Changing a nanobody against a bacterial DUF86 protein

The target is a bacterial DUF86 domain-containing protein: MVPLGIDREKIALQLERLEEYLKELEDIKERFKKGEEDKALLPAVERLLQITTEECLNIGSHLIAGLGLKRADTYKEVFVRLKDAGIISGKLGTVMEEFASFRNRLVHLYYEVSRKEIISKLEETGFLREFAQQILAYLEKNQT

The starting nanobody, numbered sequentially along its chain, is: EVQLVESGGGLVQAGGSLRLSCVASGITSGPLLNAWYRQPPGNERDWVATIARGLTTYADSVKGRFTVSRDNAKNTLYLQMNSLEPEDTATYYCWDYVRNIWGQGTLVTVSS

Modelled complex:
């Protein structure tokens, strides 16, 4: 079977959705710096961290299938495949694997995820924006 | 049908600034992912900058000097070019990734 190629409209929609989530995360991050609304915002932070990471996974899976890369059997492997193909940097790939693991804990083991861990992960969301930027640069440079 | 028309090119001295515009004719529906490319004389077309809503990314050679932006009300993509160098001399093209449509190009010449 030959690869189906990248769906240009779908990947552009995925990137727009990712940007929307990133802006919401950045807005909440600013409110957390002020310290006054973290109790009321924590469920929103959890949800945004989950869906933003899931959108990154969806983009990664789309590229894997569209480019005919080796199938990823786990969420972590999605980012390994992107890293090995040179689509994202090695450093970013490692960070994204950690986000995949954290997302799994939020979904399946929520009672084990502390407020401190959620806030700590919120401080690392700049790497999610870097992911979006590296994907965008890849698409333009390779015109796929 | 959608057409892209670049403008704003010209002759400018090194260190100068220039703003390129790319106007889309027609109504586009769906997502927008736009880019600027440039082709130096006798050379290959090189990627310059890309924008999707608030998400932007730049080639290393232009980071800190060029800014891509979009005015959706005017269907216009911009490239603000500052601190221009002779190496920036090229024909600049805008591109719509989703529809795979290119503009005709606008020439920028940077003199020393």
């Amino acid at each position: 079977m030959v690869p189906l190629g990248i769906d240009r409209e779908k990947i552009a929609l995925q990137l727009e959705r990712l940007e929307e989530y990133l802006k919401e995360l950045e807005d909440i991050k600013e409110r957390f710096k002020k310290g006054e609304e973290d109790k009321a915002l924590l469920p929103a932070v959890e949800r945004l961290l989950q869906i933003t990471t899931e959108e990154c996974l969806n983009i990664g899976s789309h590229l894997i299938a569209g480019l005919g890369l080796k199938r990823a059997d786990t969420y972590k492997e999605v980012f390994v495949r992107l890293k090995d193909a040179g689509i994202i940097s090695g450093k970013l790939g490692t960070v994204m694997e950690e986000f995949a693991s954290f997302r799994n804990r939020l979904v399946h083991l929520y009672y084990e995820v502390s407020r401190k861990e959620i806030i700590s992960k919120l401080e690392e969301t700049g790497f999610l924006r870097e992911f979006a930027q590296q994907i965008l640069a890849y698409l333009e440079k390779n015109q796929t | 049908e959608v057409q892209l028309v670049e403008s704003g090119g010209g002759l400018v001295q090194a260190g100068g600034s220039l703003r390129l515009s790319c106007v889309a004719s027609g109504i586009t529906s769906g997502p927008l992912l736009n880019a600027w490319y440039r082709q130096p004389p006798g050379n290959e077309r090189d990627w310059v900058a890309t924008i999707a809503r608030g998400l932007t990314t730049y080639a290393d050679s232009v980071k800190g000097r060029f800014t891509v932006s979009r005015d959706n009300a005017k269907n216009t993509l911009y490239l603000q070019m500052n601190s221009l160098e002779p190496e920036d001399t090229a024909t600049y093209y805008c591109w719509d990734y989703v529809r795979n449509i290119w503009g005709q190009g606008t020439l920028v010449t940077v003199s020393s």

All structures and binding effects here are computed, not measured.

With the starting nanobody as the template, our best design so far, what does L33R/T50Y/Y97M do?

Result: The predicted effect is strongly negative. Binder L33, T50 and Y97 rested against target L136 or L139, so charge or altered bulk may disturb a hydrophobic fit. The candidate cannot be placed reliably, and no single change can be blamed.

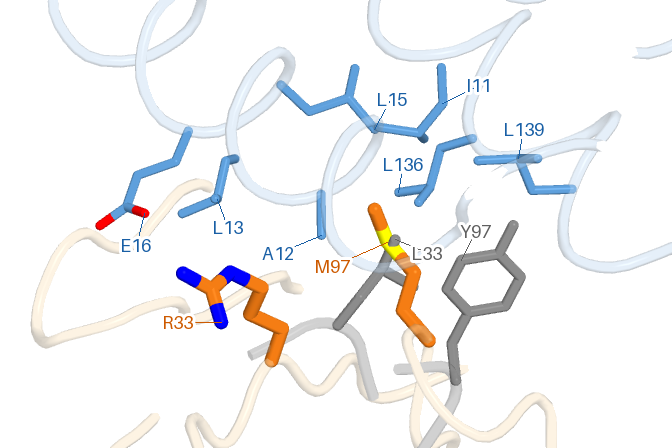
Y97M and L33R, with old side chains gray, new ones orange, and target residues including I11, A12, L136 and L139 blue. Dashes in these pictures mark polar contacts in a single prediction; only those that persist from model to model count as bonds in the text.

How does T50H/L55H/W95L fare?

Result: It is far inferior by the score. Binder T50 and L55 flanked target L136, while binder W95 met target E140 and Q143. Polar histidines may cover a leucine poorly, but the new binding position is uncertain.

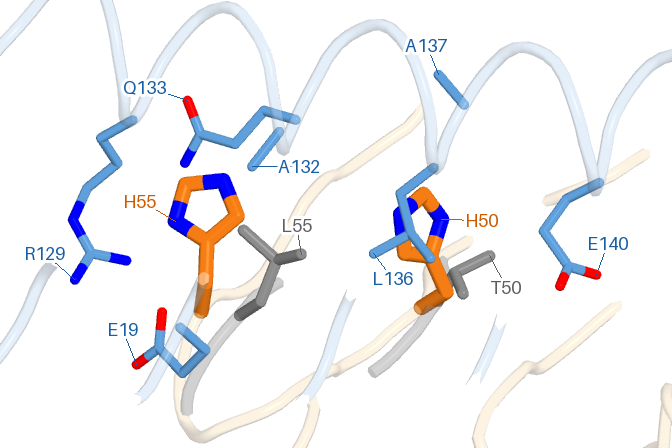
L55H and T50H, overlaid on the template's pose, near target E19, Q133, L136 and E140.

What happens with A52L, in the binder's CDR2 loop?

Result: The candidate is predicted to bind much more tightly and becomes the template. Alanine only grazed target L136, whereas leucine reaches target A12, L15, E16 and L136, probably filling a hydrophobic gap between helices. Binder P31 also gains contact with target E16, and binder R53 and G54 with target E19.

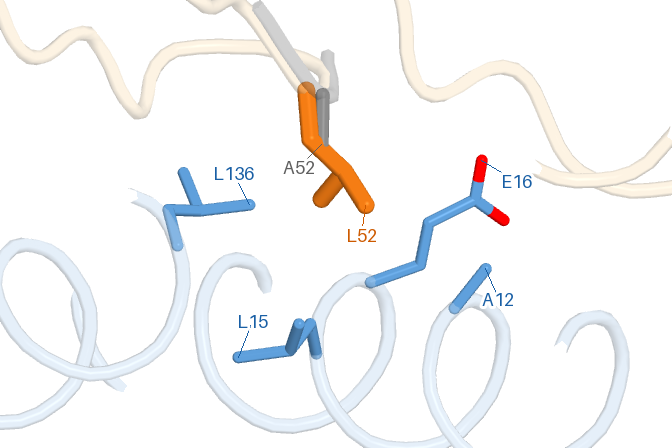
A52L amid target A12, L15, E16 and L136.

What if Y97F removes a hydroxyl from CDR3?

Result: The predicted effect is negative. Phenylalanine keeps the contacts with target R8, I11 and L139 and adds target V2, so the local picture offers no explanation. Elsewhere, binder L33 leaves target A12, and binder G54 loses its backbone hydrogen bond to target E19.

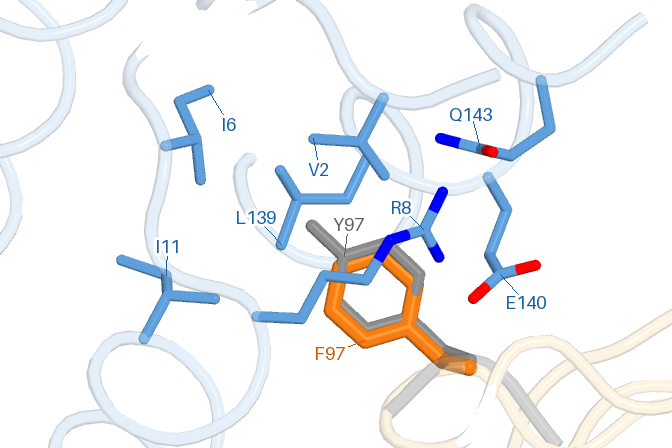
Y97F beside target V2, R8, I11 and L139.

Does A35S, in CDR1, make a difference?

Result: Predicted binding is about the same, and the template stays. Serine hydrogen-bonds to target E140, which alanine scarcely reached. Losses elsewhere, including the bond from binder L32's backbone to target E16, may offset that gain.

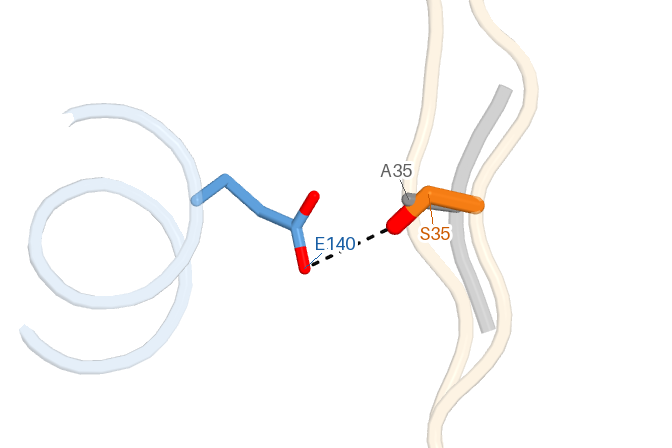
A35S next to target E140.

Where does L33F/A35G/V98A lead?

Result: This candidate is predicted to bind more weakly. Phenylalanine adds contact with target L139, but glycine makes no lasting contact, and alanine only brushes target E9, where valine had packed. Binder L52 also loses target A12. The contribution of each change is unresolved.

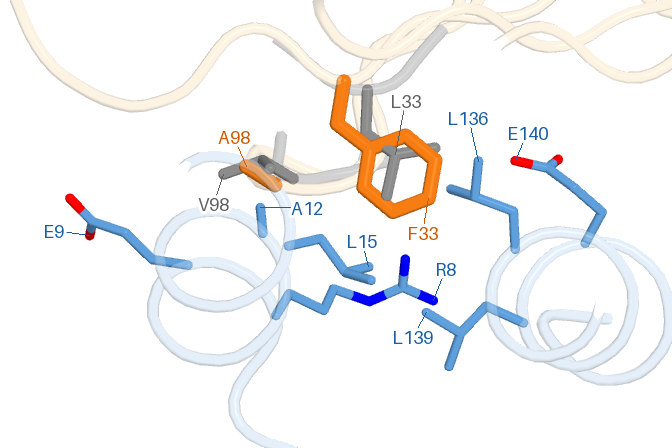
L33F and V98A near target E9, A12, L136 and L139.

What comes of replacing a ring with an acid in Y97D?

Result: The score is essentially level, so the template keeps tyrosine. Aspartate gives up target I11 and L139 and the backbone hydrogen bond to target R8, and sits near the like-charged target E140. Its new salt bridge to target R8 may compensate.

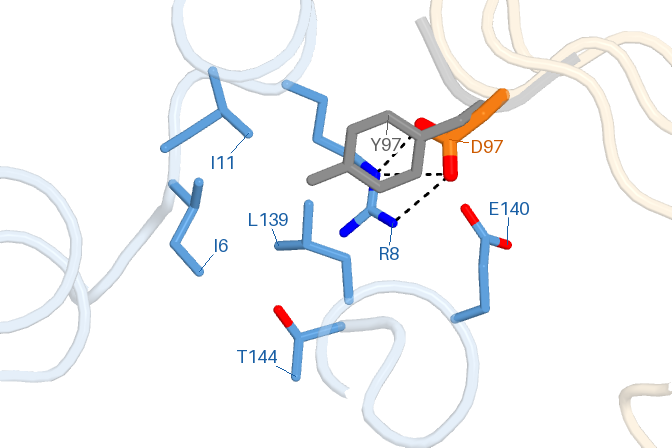
Y97D among target R8, I11, L139 and E140.

How does T50S/G54P/Y97V compare with the template?

Result: It is predicted to bind far more weakly, and its placement is unreliable. Smaller side chains could reduce packing against target L136 and L139. Proline, which lacks an amide hydrogen and restricts the backbone, might disrupt binder G54's bond to target E19.

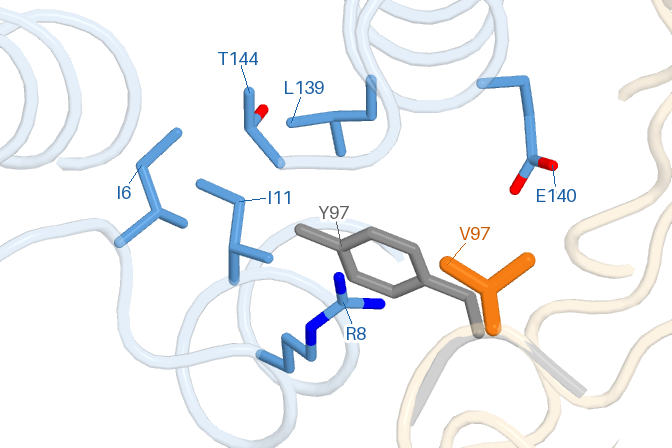
Y97V, superimposed on the template's pose, near target R8, I11 and L139.

What should we expect from G30A/Y97L?

Result: The predicted effect is large and negative. Binder G30 lay at the fringe of target E9, while binder Y97 lay against target R8, I11 and L139. Without a dependable model of the complex, the cause remains open.

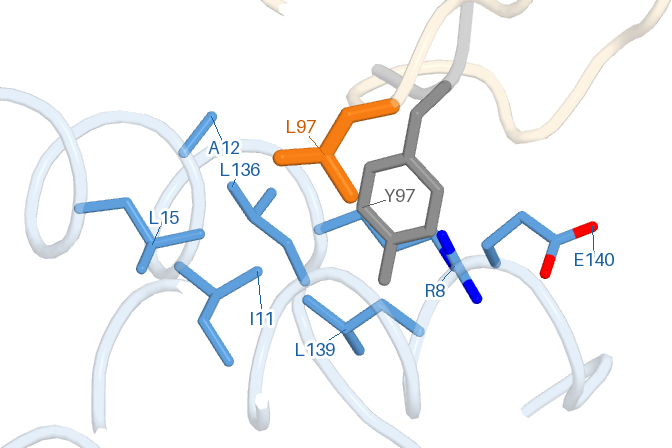
Y97L with target R8, I11 and L139.

What does L52N, similar in size but polar, bring?

Result: By the score, it is far inferior. Asparagine keeps target L15 and hydrogen-bonds to the backbone of target E16, but loses leucine's packing against target A12, E16 and L136. The bond apparently cannot repay the loss of hydrophobic burial.

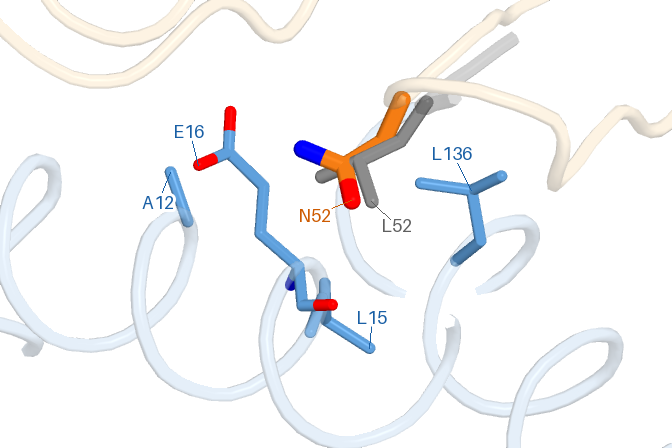
L52N amid target A12, L15, E16 and L136.

What follows from G54N/Y97E/V98D?

Result: Much weaker binding is predicted, with no trustworthy arrangement of the complex. Binder G54 bonded to target E19, Y97 covered target I11 and L139, and V98 touched target E9. The added acids might be repelled by target E9 and E140, although an acid alone at binder position 97 was tolerated.

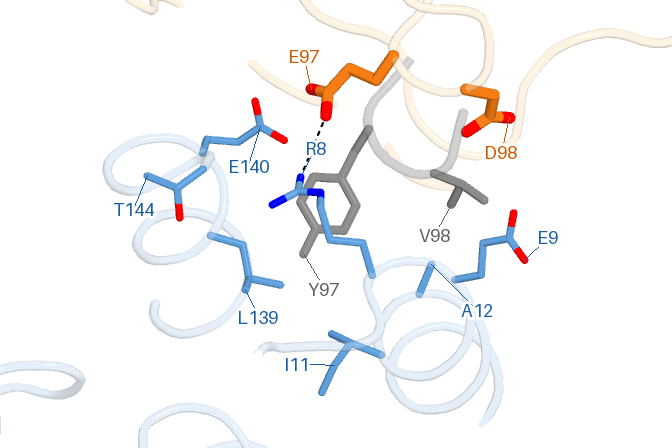
Y97E and V98D near target R8, E9 and E140.

How does the template respond to P31G/L52R?

Result: The predicted effect is sharply negative. Both original side chains nestled against target A12 and E16. Glycine may loosen CDR1 and arginine may put charge into a hydrophobic gap, but the model is too uncertain to confirm either.

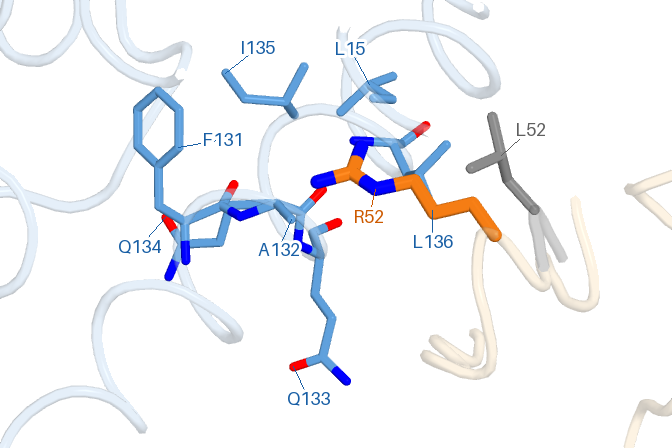
L52R, overlaid on the template's pose, near target L15, A132 and L136.

What about L33E/Y97F?

Result: The pair is far inferior by the score and finds no convincing placement. Y97F alone cost less, suggesting that glutamate adds harm where binder L33 covered the nonpolar target residues A12 and L136.

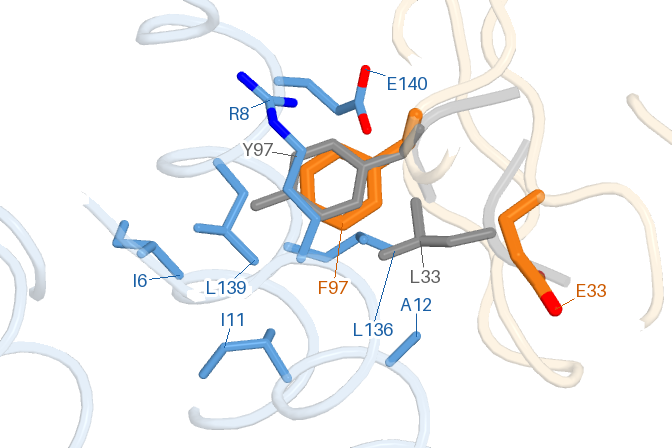
Y97F and L33E beside target I11, A12, L136 and L139.

Which way does P31L/R53K/Y97R move the prediction?

Result: The candidate is predicted to bind much more weakly. Lysine forms salt bridges with target E16 and E20, and arginine with target E140. However, that arginine leaves target I11 and L139 and lies near the positive target R8, while leucine loses proline's hold on target E9, A12, L13 and E16. The lost packing may outweigh the charge pairs.

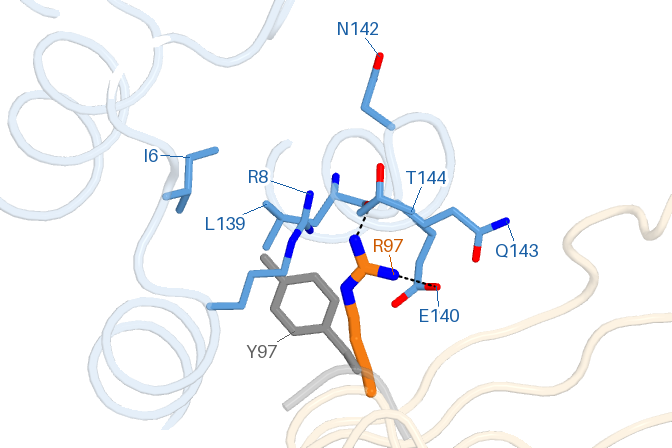
Y97R among target R8, L139, E140 and Q143.

What does a positive charge in CDR1, G30K, do?

Result: Its predicted effect is negative. Lysine leans on target E9, which glycine hardly met, but forms no salt bridge. Binder L32 and G54 lose their backbone hydrogen bonds to target E16 and E19, a plausible source of the cost.

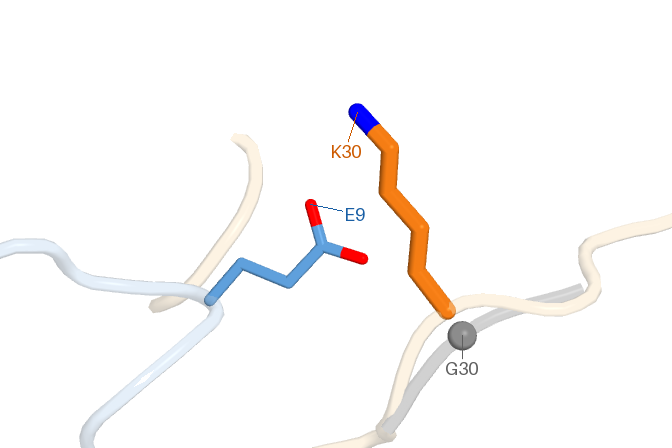
G30K next to target E9.

How does L32I/G54E/N100R turn out?

Result: It is superior by the score and becomes the template. Binder E54 makes a salt bridge to target K23, and binder R100 packs against target R8, which asparagine only skimmed. The gain comes despite like charges nearby (target E19 and R8, respectively) and the loss of backbone bonds from binder positions 32 and 54. No change can be credited separately.

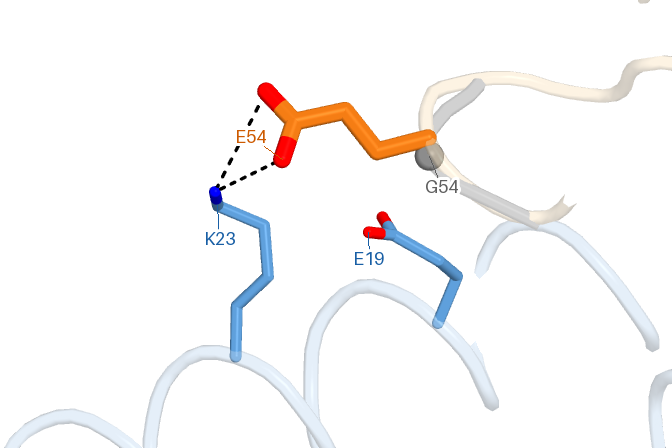
G54E with target E19 and K23.

What happens when R53T/V98T introduces two threonines?

Result: Binding is predicted to weaken. Binder R53 had salt bridges to target E19 and E20; threonine replaces them with a hydrogen bond to E19, probably a poorer match for this acidic patch. Binder position 98 also shifts from target E9 to R8, so either change could be responsible.

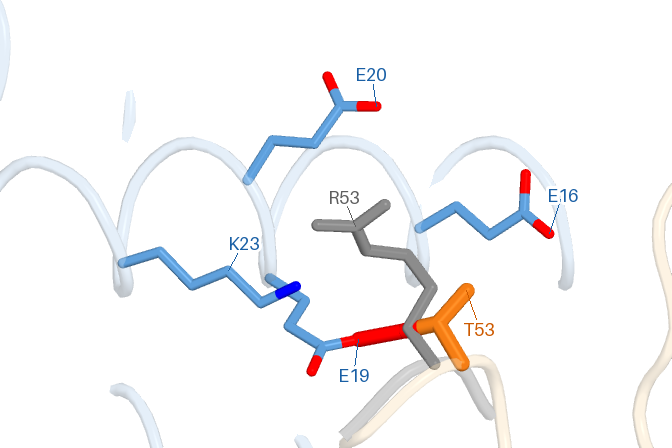
R53T facing target E16, E19, E20 and K23.

What does T50I/L52V do within CDR2?

Result: The predicted effect is positive, and both changes enter the template. Isoleucine keeps threonine's contacts with target L136 and E140. Valine retains target L15 and E16 and trades target A12 for L136, while binder I32 gains a backbone bond to target E16. Together they may give target L136 a better hydrophobic cover.

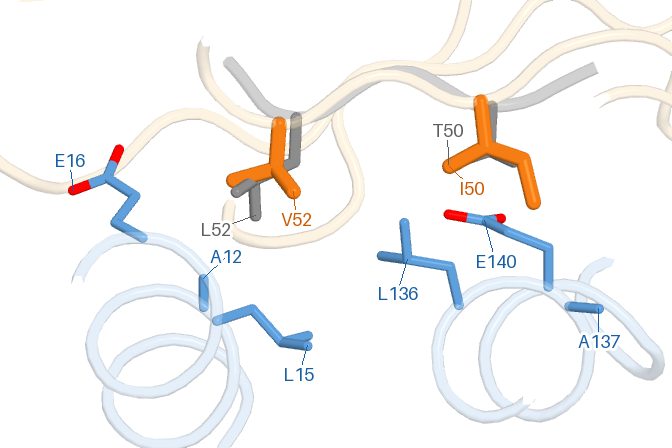
L52V and T50I near target L15, E16, L136 and E140.

The best design overall, predicted to bind far more tightly than the start, carries L32I/T50I/A52V/G54E/N100R: EVQLVESGGGLVQAGGSLRLSCVASGITSGPILNAWYRQPPGNERDWVAIIVRELTTYADSVKGRFTVSRDNAKNTLYLQMNSLEPEDTATYYCWDYVRRIWGQGTLVTVSS

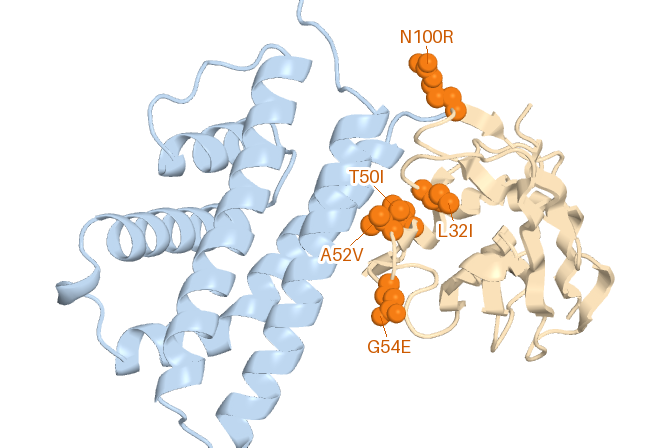
The whole final complex, target pale blue and binder pale orange, with side chains that differ from the start as orange spheres.

What, then, does this target want? The predictions chiefly favor hydrophobic cover over target A12, L15 and L136. Binder position 52 gives the clearest evidence: leucine far outdoes alanine and asparagine, and valine serves well alongside I50. Binder P31, L33 and L55 extend that nonpolar surface, while framework Y37 and W47, with CDR3's W95, surround target E140.

At the rim, the favored design pairs binder R53 with target E19 and E20, and binder E54 with target K23, though neither position was changed alone. Binder position 97 accepts tyrosine against target R8, I11 and L139, or aspartate paired with R8, while phenylalanine does less well.

The predictions argue against a polar side chain at binder position 52 and, less directly, against charge at 33 or replacing P31. They give no reason to add a hydrogen bond or salt bridge at the expense of the central hydrophobic packing.